# A helical minibinder against a Rhodobacterales SET domain protein

A tyrosine on a strand, set among glutamates and hydrophobic side chains, marked the binding site on a SET domain-containing protein from Rhodobacterales. Every structure and binding outcome described here came from prediction, and none was measured.

Target sequence, possibly one domain of the protein: MLLVRTTLNASPIHGFGVFAAEPIAAGTRIWAYDPAIDRIIPGAELPRFPAHVREYLEHYCEYFPESDELVLSGDADRFTNHSGDPNTVVEGVNAPTAFVVAARDIAAGEEITCDYAEIRSLKWPVLTAAVA

Starting binder, 72 residues: MKTLKEGMEEFEKSGLNLLAFRELYLAFQEEVKNSENPEEVIEEFLEFAEEMIEKYPEKAYKYFRRFLKRYR

Predicted starting complex, target first:
């Protein structure tokens, strides 16, 4: 569930996005799993769902392959968009119960985004050569 | 259960769908568990992950980002 006040609006990134309603200080926890609001879905359930349901879950869930679990946020967090320069970071292990925290100060009205850029940086041969 | 190689082929053929990724990852885990040389299996999966991200950067990233962070 979202731990901060947000609004759901049209996003220049994709479709709808989640926006900070108030300023958020760096290090603030933005999201935490809560079983009252959020759903953990066992990956073993996937074959019994209709294809259009699997496509929905593919779009809106985070899949954790080590535990074979999907996490579906029960609130507007399911609309959180990816950015190449996200303002959040995952705190903790690769698990459904990891916290999402502000990586920097987030202004009121700024879109809240999650991490996508780490893999791109590691993938590019130029970055690999620079490290050598 | 599919072999790791069959899982890789089916995942790409499926257009990188979630069910096929789950089957792929289960095949990977089983092969790591049963291999006399699990580091070779991990390296093979890592090379596949990098190949998928090269071919399909937006679709593949969401599946492999945590794997790459853990094993890289």
């Amino acid at each position: 569930m979202l731990l901060v006040r947000t609004t759901l609006n049209a996003s220049p990134i994709h479709g709808f996005g989640v926006f900070a309603a108030e300023p958020i200080a760096a290090g603030t926890r933005i999201w935490a799993y809560d079983p009252a609001i959020d759903r953990i879905i066992p990956g073993a359930e996937l074959p019994r769902f209709p294809a259009h349901v699997r496509e929905y879950l593919e779009h809106y869930c985070e899949y954790f392959p080590e535990s074979d679990e999907l996490v579906l946020s029960g609130d507007a967090d399911r609309f959180t968009n990816h950015s190449g320069d996200p303002n959040t970071v995952v705190e903790g292990v690769n698990a459904p119960t990891a916290f999402v925290v502000a990586a920097r100060d987030i202004a009121a009205g700024e879109e809240i985004t999650c991490d996508y850029a780490e893999i791109r940086s590691l993938k590019w041969p130029v970055l690999t050569a620079a490290v050598a | 259960m599919k072999t790791l190689k069959e899982g890789m082929e089916e995942f790409e053929k499926s257009g990188l769908n979630l069910l096929a990724f789950r089957e792929l990852y289960l095949a990977f885990q089983e092969e790591v568990k049963n291999s006399e040389n699990p580091e070779e299996v991990i390296e093979e999966f890592l090379e596949f992950a990098e190949e998928m991200i090269e071919k399909y950067p937006e679709k593949a990233y969401k599946y492999f980002r945590r794997f790459l962070k853990r094993y890289r």

On binder helix 2, L18, F21 and R22 gathered around that tyrosine, target Y63, and R22 formed a salt bridge with target D68. Basic side chains on binder helix 4 paired with target E62, E66 and E118. Each mutant carried substitutions in the current lead, initially this starting binder.

## The binder's periphery

E50K+P57I, in helix 3 and the following loop, was predicted to be highly detrimental to binding. Neither original residue had steady contact with the target, yet the mutant could not be placed on it reliably. Lost contacts did not explain this, although charge reversal or removal of a loop proline might have disturbed the binder. The starting design remained the current lead.

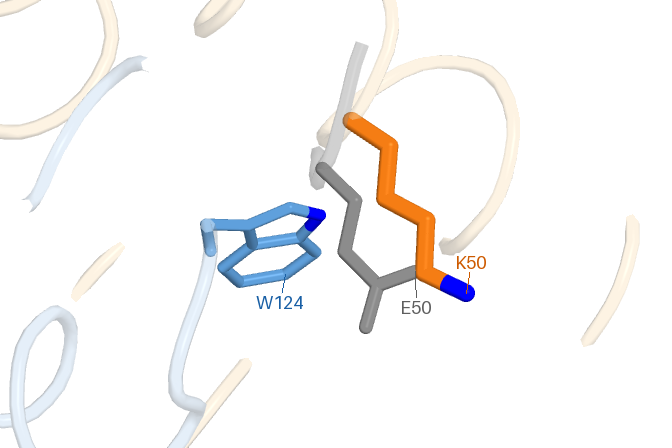
Binder substitution E50K beside target W124, with the old side chain gray, the new one orange and the target blue. The close-ups each come from a single predicted structure, whose polar contacts are dashed; some don't hold up in repeat predictions, and the text doesn't count them.

## Around target P65 and E66

The mutant bearing Y25N+R65M was predicted to engage the target more tightly than the current lead. On helix 2, Y25 had hydrogen-bonded to target E66. The shorter asparagine bonded instead to target Y63 and the backbone of P65. On helix 4, methionine traded a salt bridge with target E62 for packing against A117. The binder shifted, bringing its L18 against target L70 and its Q29 into a hydrogen bond with the target P65 backbone. Closer seating may have outweighed the lost charge pair, though neither substitution could be credited alone. Both were carried forward.

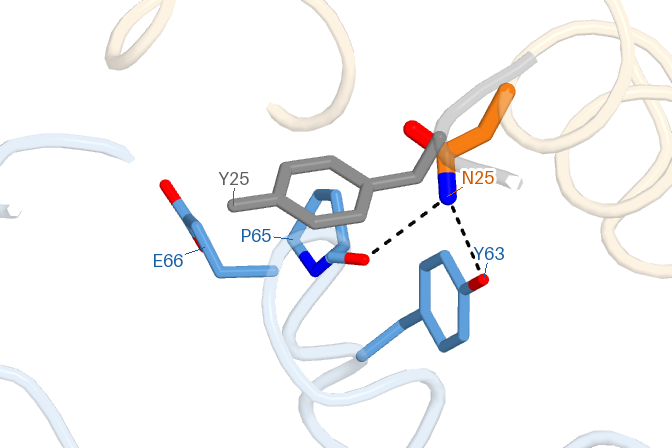
Binder substitution Y25N with target Y63, P65 and E66.

With F67Y+R70K added on helix 4, the binder was expected to bind better still. Y67 kept the ring's contact with target P65 and also reached E66. K70 formed a salt bridge with the same glutamate, whereas R70 had lacked a steady partner in the current lead. The pose moved again, placing binder E50 against target W124 and binder M65 against target Y116, while binder R66 hydrogen-bonded to target N94. A more polar ring and a flexible cation plausibly suited this acidic loop. The mutant became the current lead.

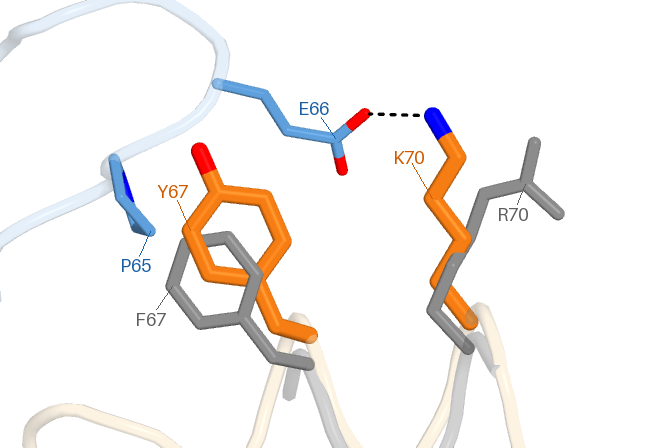
F67Y+R70K beside target P65 and E66, with the old binder overlaid on the new pose.

## The surface near target W124

E50Y+K69R disfavored predicted binding. On helix 3, the tyrosine lay against target L127 instead of W124, and binder L68 also lost W124. On helix 4, arginine preserved the lysine's contact with target I119. The altered packing pointed toward position 50 without isolating it, and the mutant was set aside.

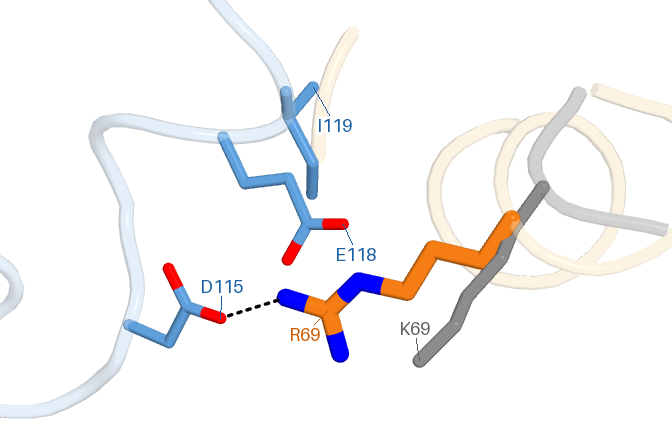
Binder substitution K69R with target D115, E118 and I119.

Applied to the same lead, E50F+R72L was predicted to be strongly detrimental. F50 likewise moved to target L127. Replacing the binder's terminal arginine removed a positive charge near target K123, but also its packing against W124, and the leucine only grazed target L127. Binder L68 slipped from target W124 to I119. Uncovering the tryptophan may have cost more than relieving the repulsion gained.

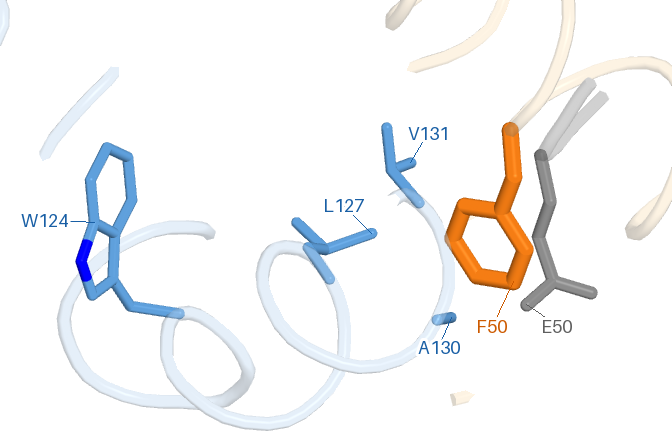
Binder substitution E50F with target W124, L127, A130 and V131.

## The patch around target Y63

The binder bearing L16I+L18I was modelled as engaging the target far less tightly than the current lead. Its loop residue L16 had only brushed target E58, but L18 on helix 2 had nestled among target L46, L57, E58, Y63 and L70. I18 gained target L122 while losing L57, L70 and the backbone hydrogen bond to E58. Isoleucine branches closer to the backbone than leucine, so shape probably mattered here as well as hydrophobicity.

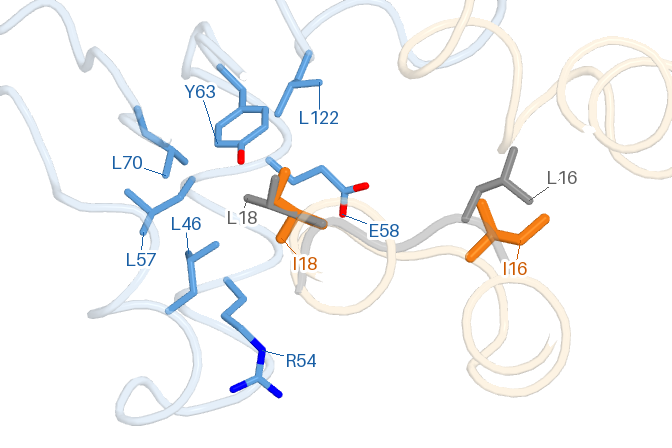
L16I+L18I among target L46, R54, L57, E58, Y63, L70 and L122.

With F21S+K70R, the binder was expected to bind much worse. Serine on helix 2 could not replace the phenylalanine's packing against target Y63. On helix 4, arginine lost the salt bridge to target E66 despite keeping the charge. The binder shifted, and its N25 lost the hydrogen bonds to target Y63 and P65. New polar contacts with target D115 apparently did not compensate.

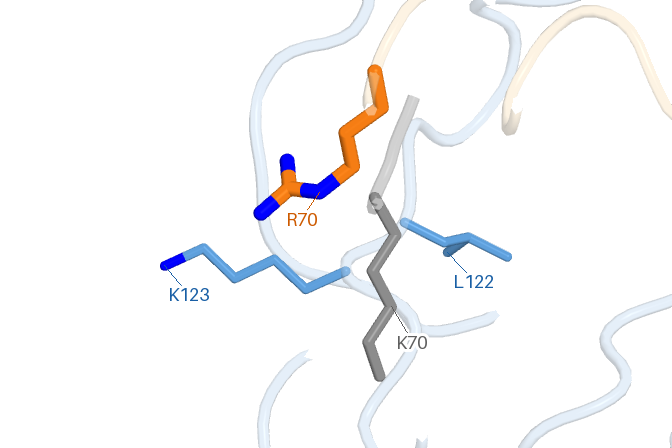
K70R near target L122 and K123, with the old binder superimposed on the new pose.

## Binder helices 3 and 4

E50Q+E58L, in helix 3 and the adjoining loop, disfavored computed binding. Glutamine retained target W124 and added L127, while leucine replaced a faint contact with target V131 by packing against R120. These contacts did not explain the decline. Both substitutions removed negative charge, which might have contributed.

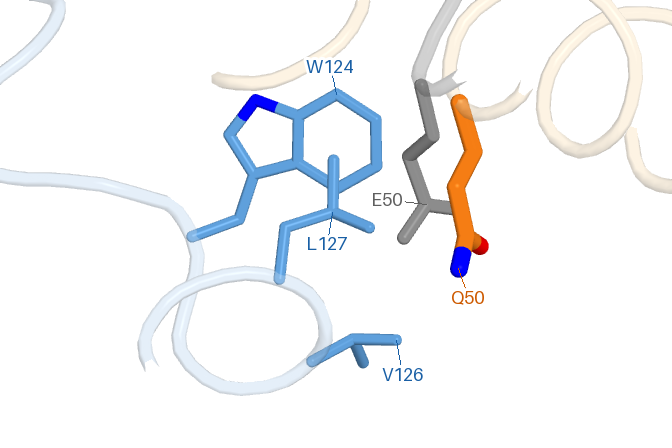
Binder substitution E50Q with target W124, V126 and L127.

Y61F+Y67G, both on helix 4, was predicted to be severely detrimental. Y61 had rested against target H82, Y116, L127 and V131, whereas phenylalanine merely skimmed target R120. Glycine abandoned target P65 and E66, and in the shifted pose binder R66 lost its salt bridge to target E62. Glycine also tends to destabilize helices, so the cost of removing the Y61 hydroxyl could not be separated out.

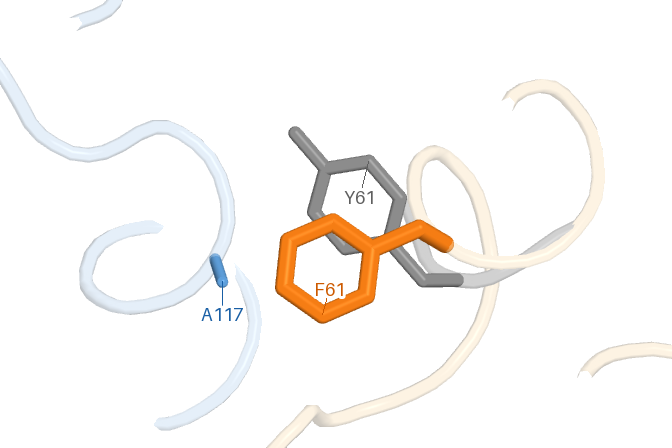
Y61F near target A117, with the old binder laid onto the new pose.

## Along binder helices 1 to 3

The mutant bearing F21M+L26P was predicted to hold the target far less tightly than the current lead. No reliable bound arrangement emerged. F21 had leaned on target Y63, while L26 had scarcely reached target D68. Proline lacks the amide hydrogen needed within a helix, so distortion of helix 2 was a plausible cause, alongside loss of the aromatic ring.

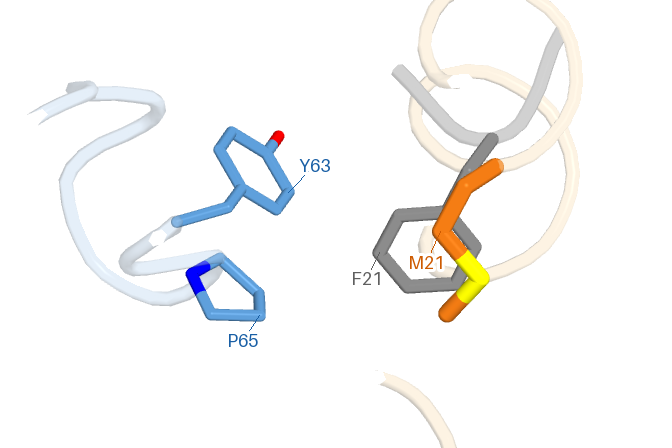
Binder substitution F21M with target Y63 and P65.

Once M8L+E50L was introduced, much worse binding was expected. Position 8 on helix 1 had no steady target contact before or after. L50 exchanged target W124 for L127, and binder Y67 lost target E66. The result resembled those of the other hydrophobic replacements at position 50, although M8L could also have altered the binder's internal packing.

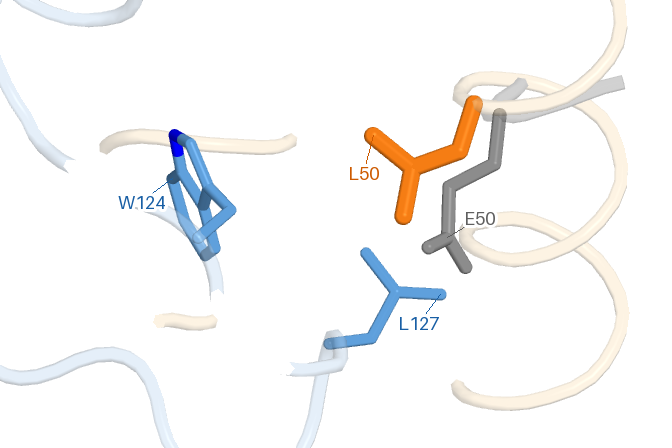
Binder substitution E50L with target W124 and L127.

## The target's acidic rim and its surroundings

R22K+R66A, on helices 2 and 4, strongly disfavored predicted binding, leaving no dependable placement on the target. R22 had paired with target D68, hydrogen-bonded to the G43 backbone and lain along A44, L46 and Y63. R66 had paired with target E62 and hydrogen-bonded to N94. Arginine's broad, flat tip can serve several partners at once, which lysine may have failed to reproduce and alanine could not.

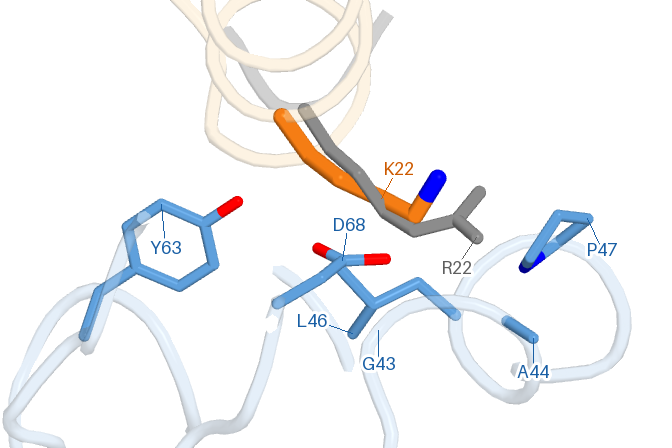
Binder substitution R22K with target G43, A44, L46, P47, Y63 and D68.

Applied to the current lead, E58W+R66A was predicted to be detrimental. Alanine kept target P65 but gave up E62, F64 and N94, while the new loop tryptophan met target H82. The pose shifted, separating binder L18 from target L70 and binder E50 and L68 from target W124. The milder decline suggested that R22K had contributed to the preceding loss, or that tryptophan partly compensated here.

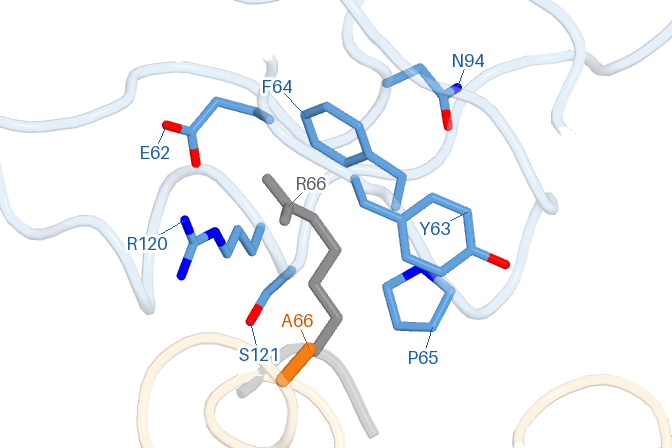
Binder substitution R66A with target E62, Y63, F64, P65, N94, R120 and S121.

The binder bearing F21I+Q29R on helix 2 was computed to engage much less tightly than the current lead. Isoleucine lost target Y63, and arginine moved position 29's hydrogen bond from the backbone of target P65 to that of E66. As the binder shifted, its M65 left target Y116. Every replacement of F21 had accompanied a large decline, suggesting a need for its flat ring, though none was tested alone.

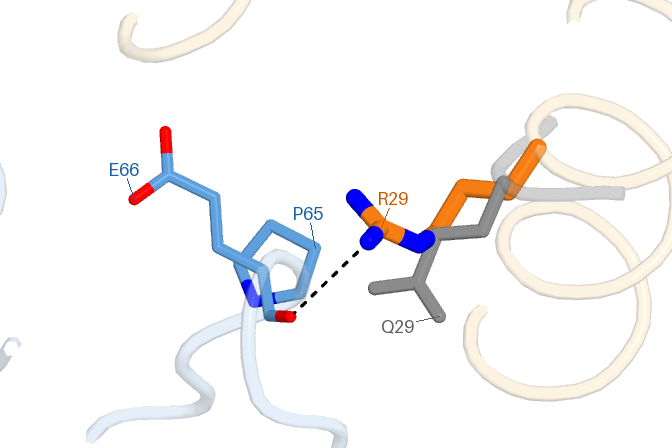
Binder substitution Q29R with target P65 and E66.

## The face of binder helix 4

With Y63F+L68F, the binder was expected to bind far worse. Its F63 made fuller contact with target E58, and F68 kept target W124 while adding I119. Binder Y67 lost target E66, but the contacts offered little explanation for so large a decline.

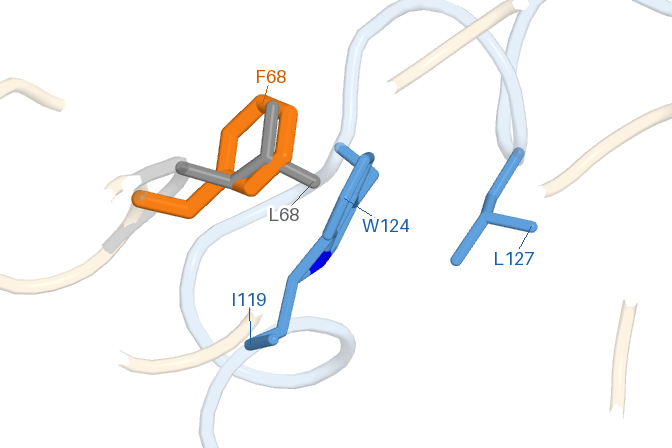
Binder substitution L68F with target I119, W124 and L127.

E58K+R66W had a roughly neutral influence on predicted binding. The loop lysine found no steady partner. Tryptophan surrendered the links to target E62 and N94 but spread across P65, E66, A117, R120 and S121, hydrogen-bonding to the serine. In the shifted pose, binder E50 and L68 left target W124, while binder K59 paired with target E58. The new contacts may have balanced the losses, and the current lead was retained.

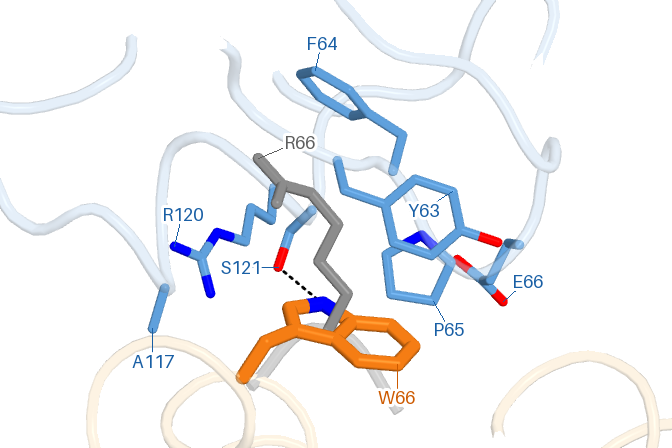
Binder substitution R66W with target Y63, F64, P65, E66, A117, R120 and S121.

## The whole interface

The best design carried Y25N+R65M+F67Y+R70K. It was predicted to bind far better than the starting binder, with a confidently modelled interface.

Final sequence: MKTLKEGMEEFEKSGLNLLAFRELNLAFQEEVKNSENPEEVIEEFLEFAEEMIEKYPEKAYKYFMRYLKKYR

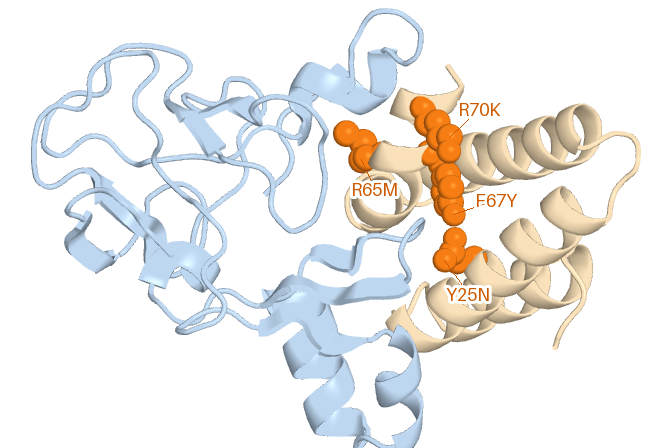
The final complex, with the target pale blue, the binder pale orange and side chains that differ from the start as orange spheres.

On binder helix 2, the predictions favored leucine at 18 and phenylalanine at 21 against the target Y63 patch, arginine at 22 for target D68, and amides at 25 and 29 for the target P65 backbone. On helix 4, they favored tyrosine at 61 and methionine at 65 near target Y116, with tyrosine at 67 and lysine at 70 beside target E66. Binder position 66 suited a large side chain, either arginine or, alongside E58K, tryptophan. Binder E50, L68 and R72 covered target W124.

The predictions argued against replacing binder E50 or F21, branching near the backbone at 18, trimming position 66 to alanine, or placing proline or glycine in the contacting helices. Because substitutions came in pairs, each of these preferences remained an inference.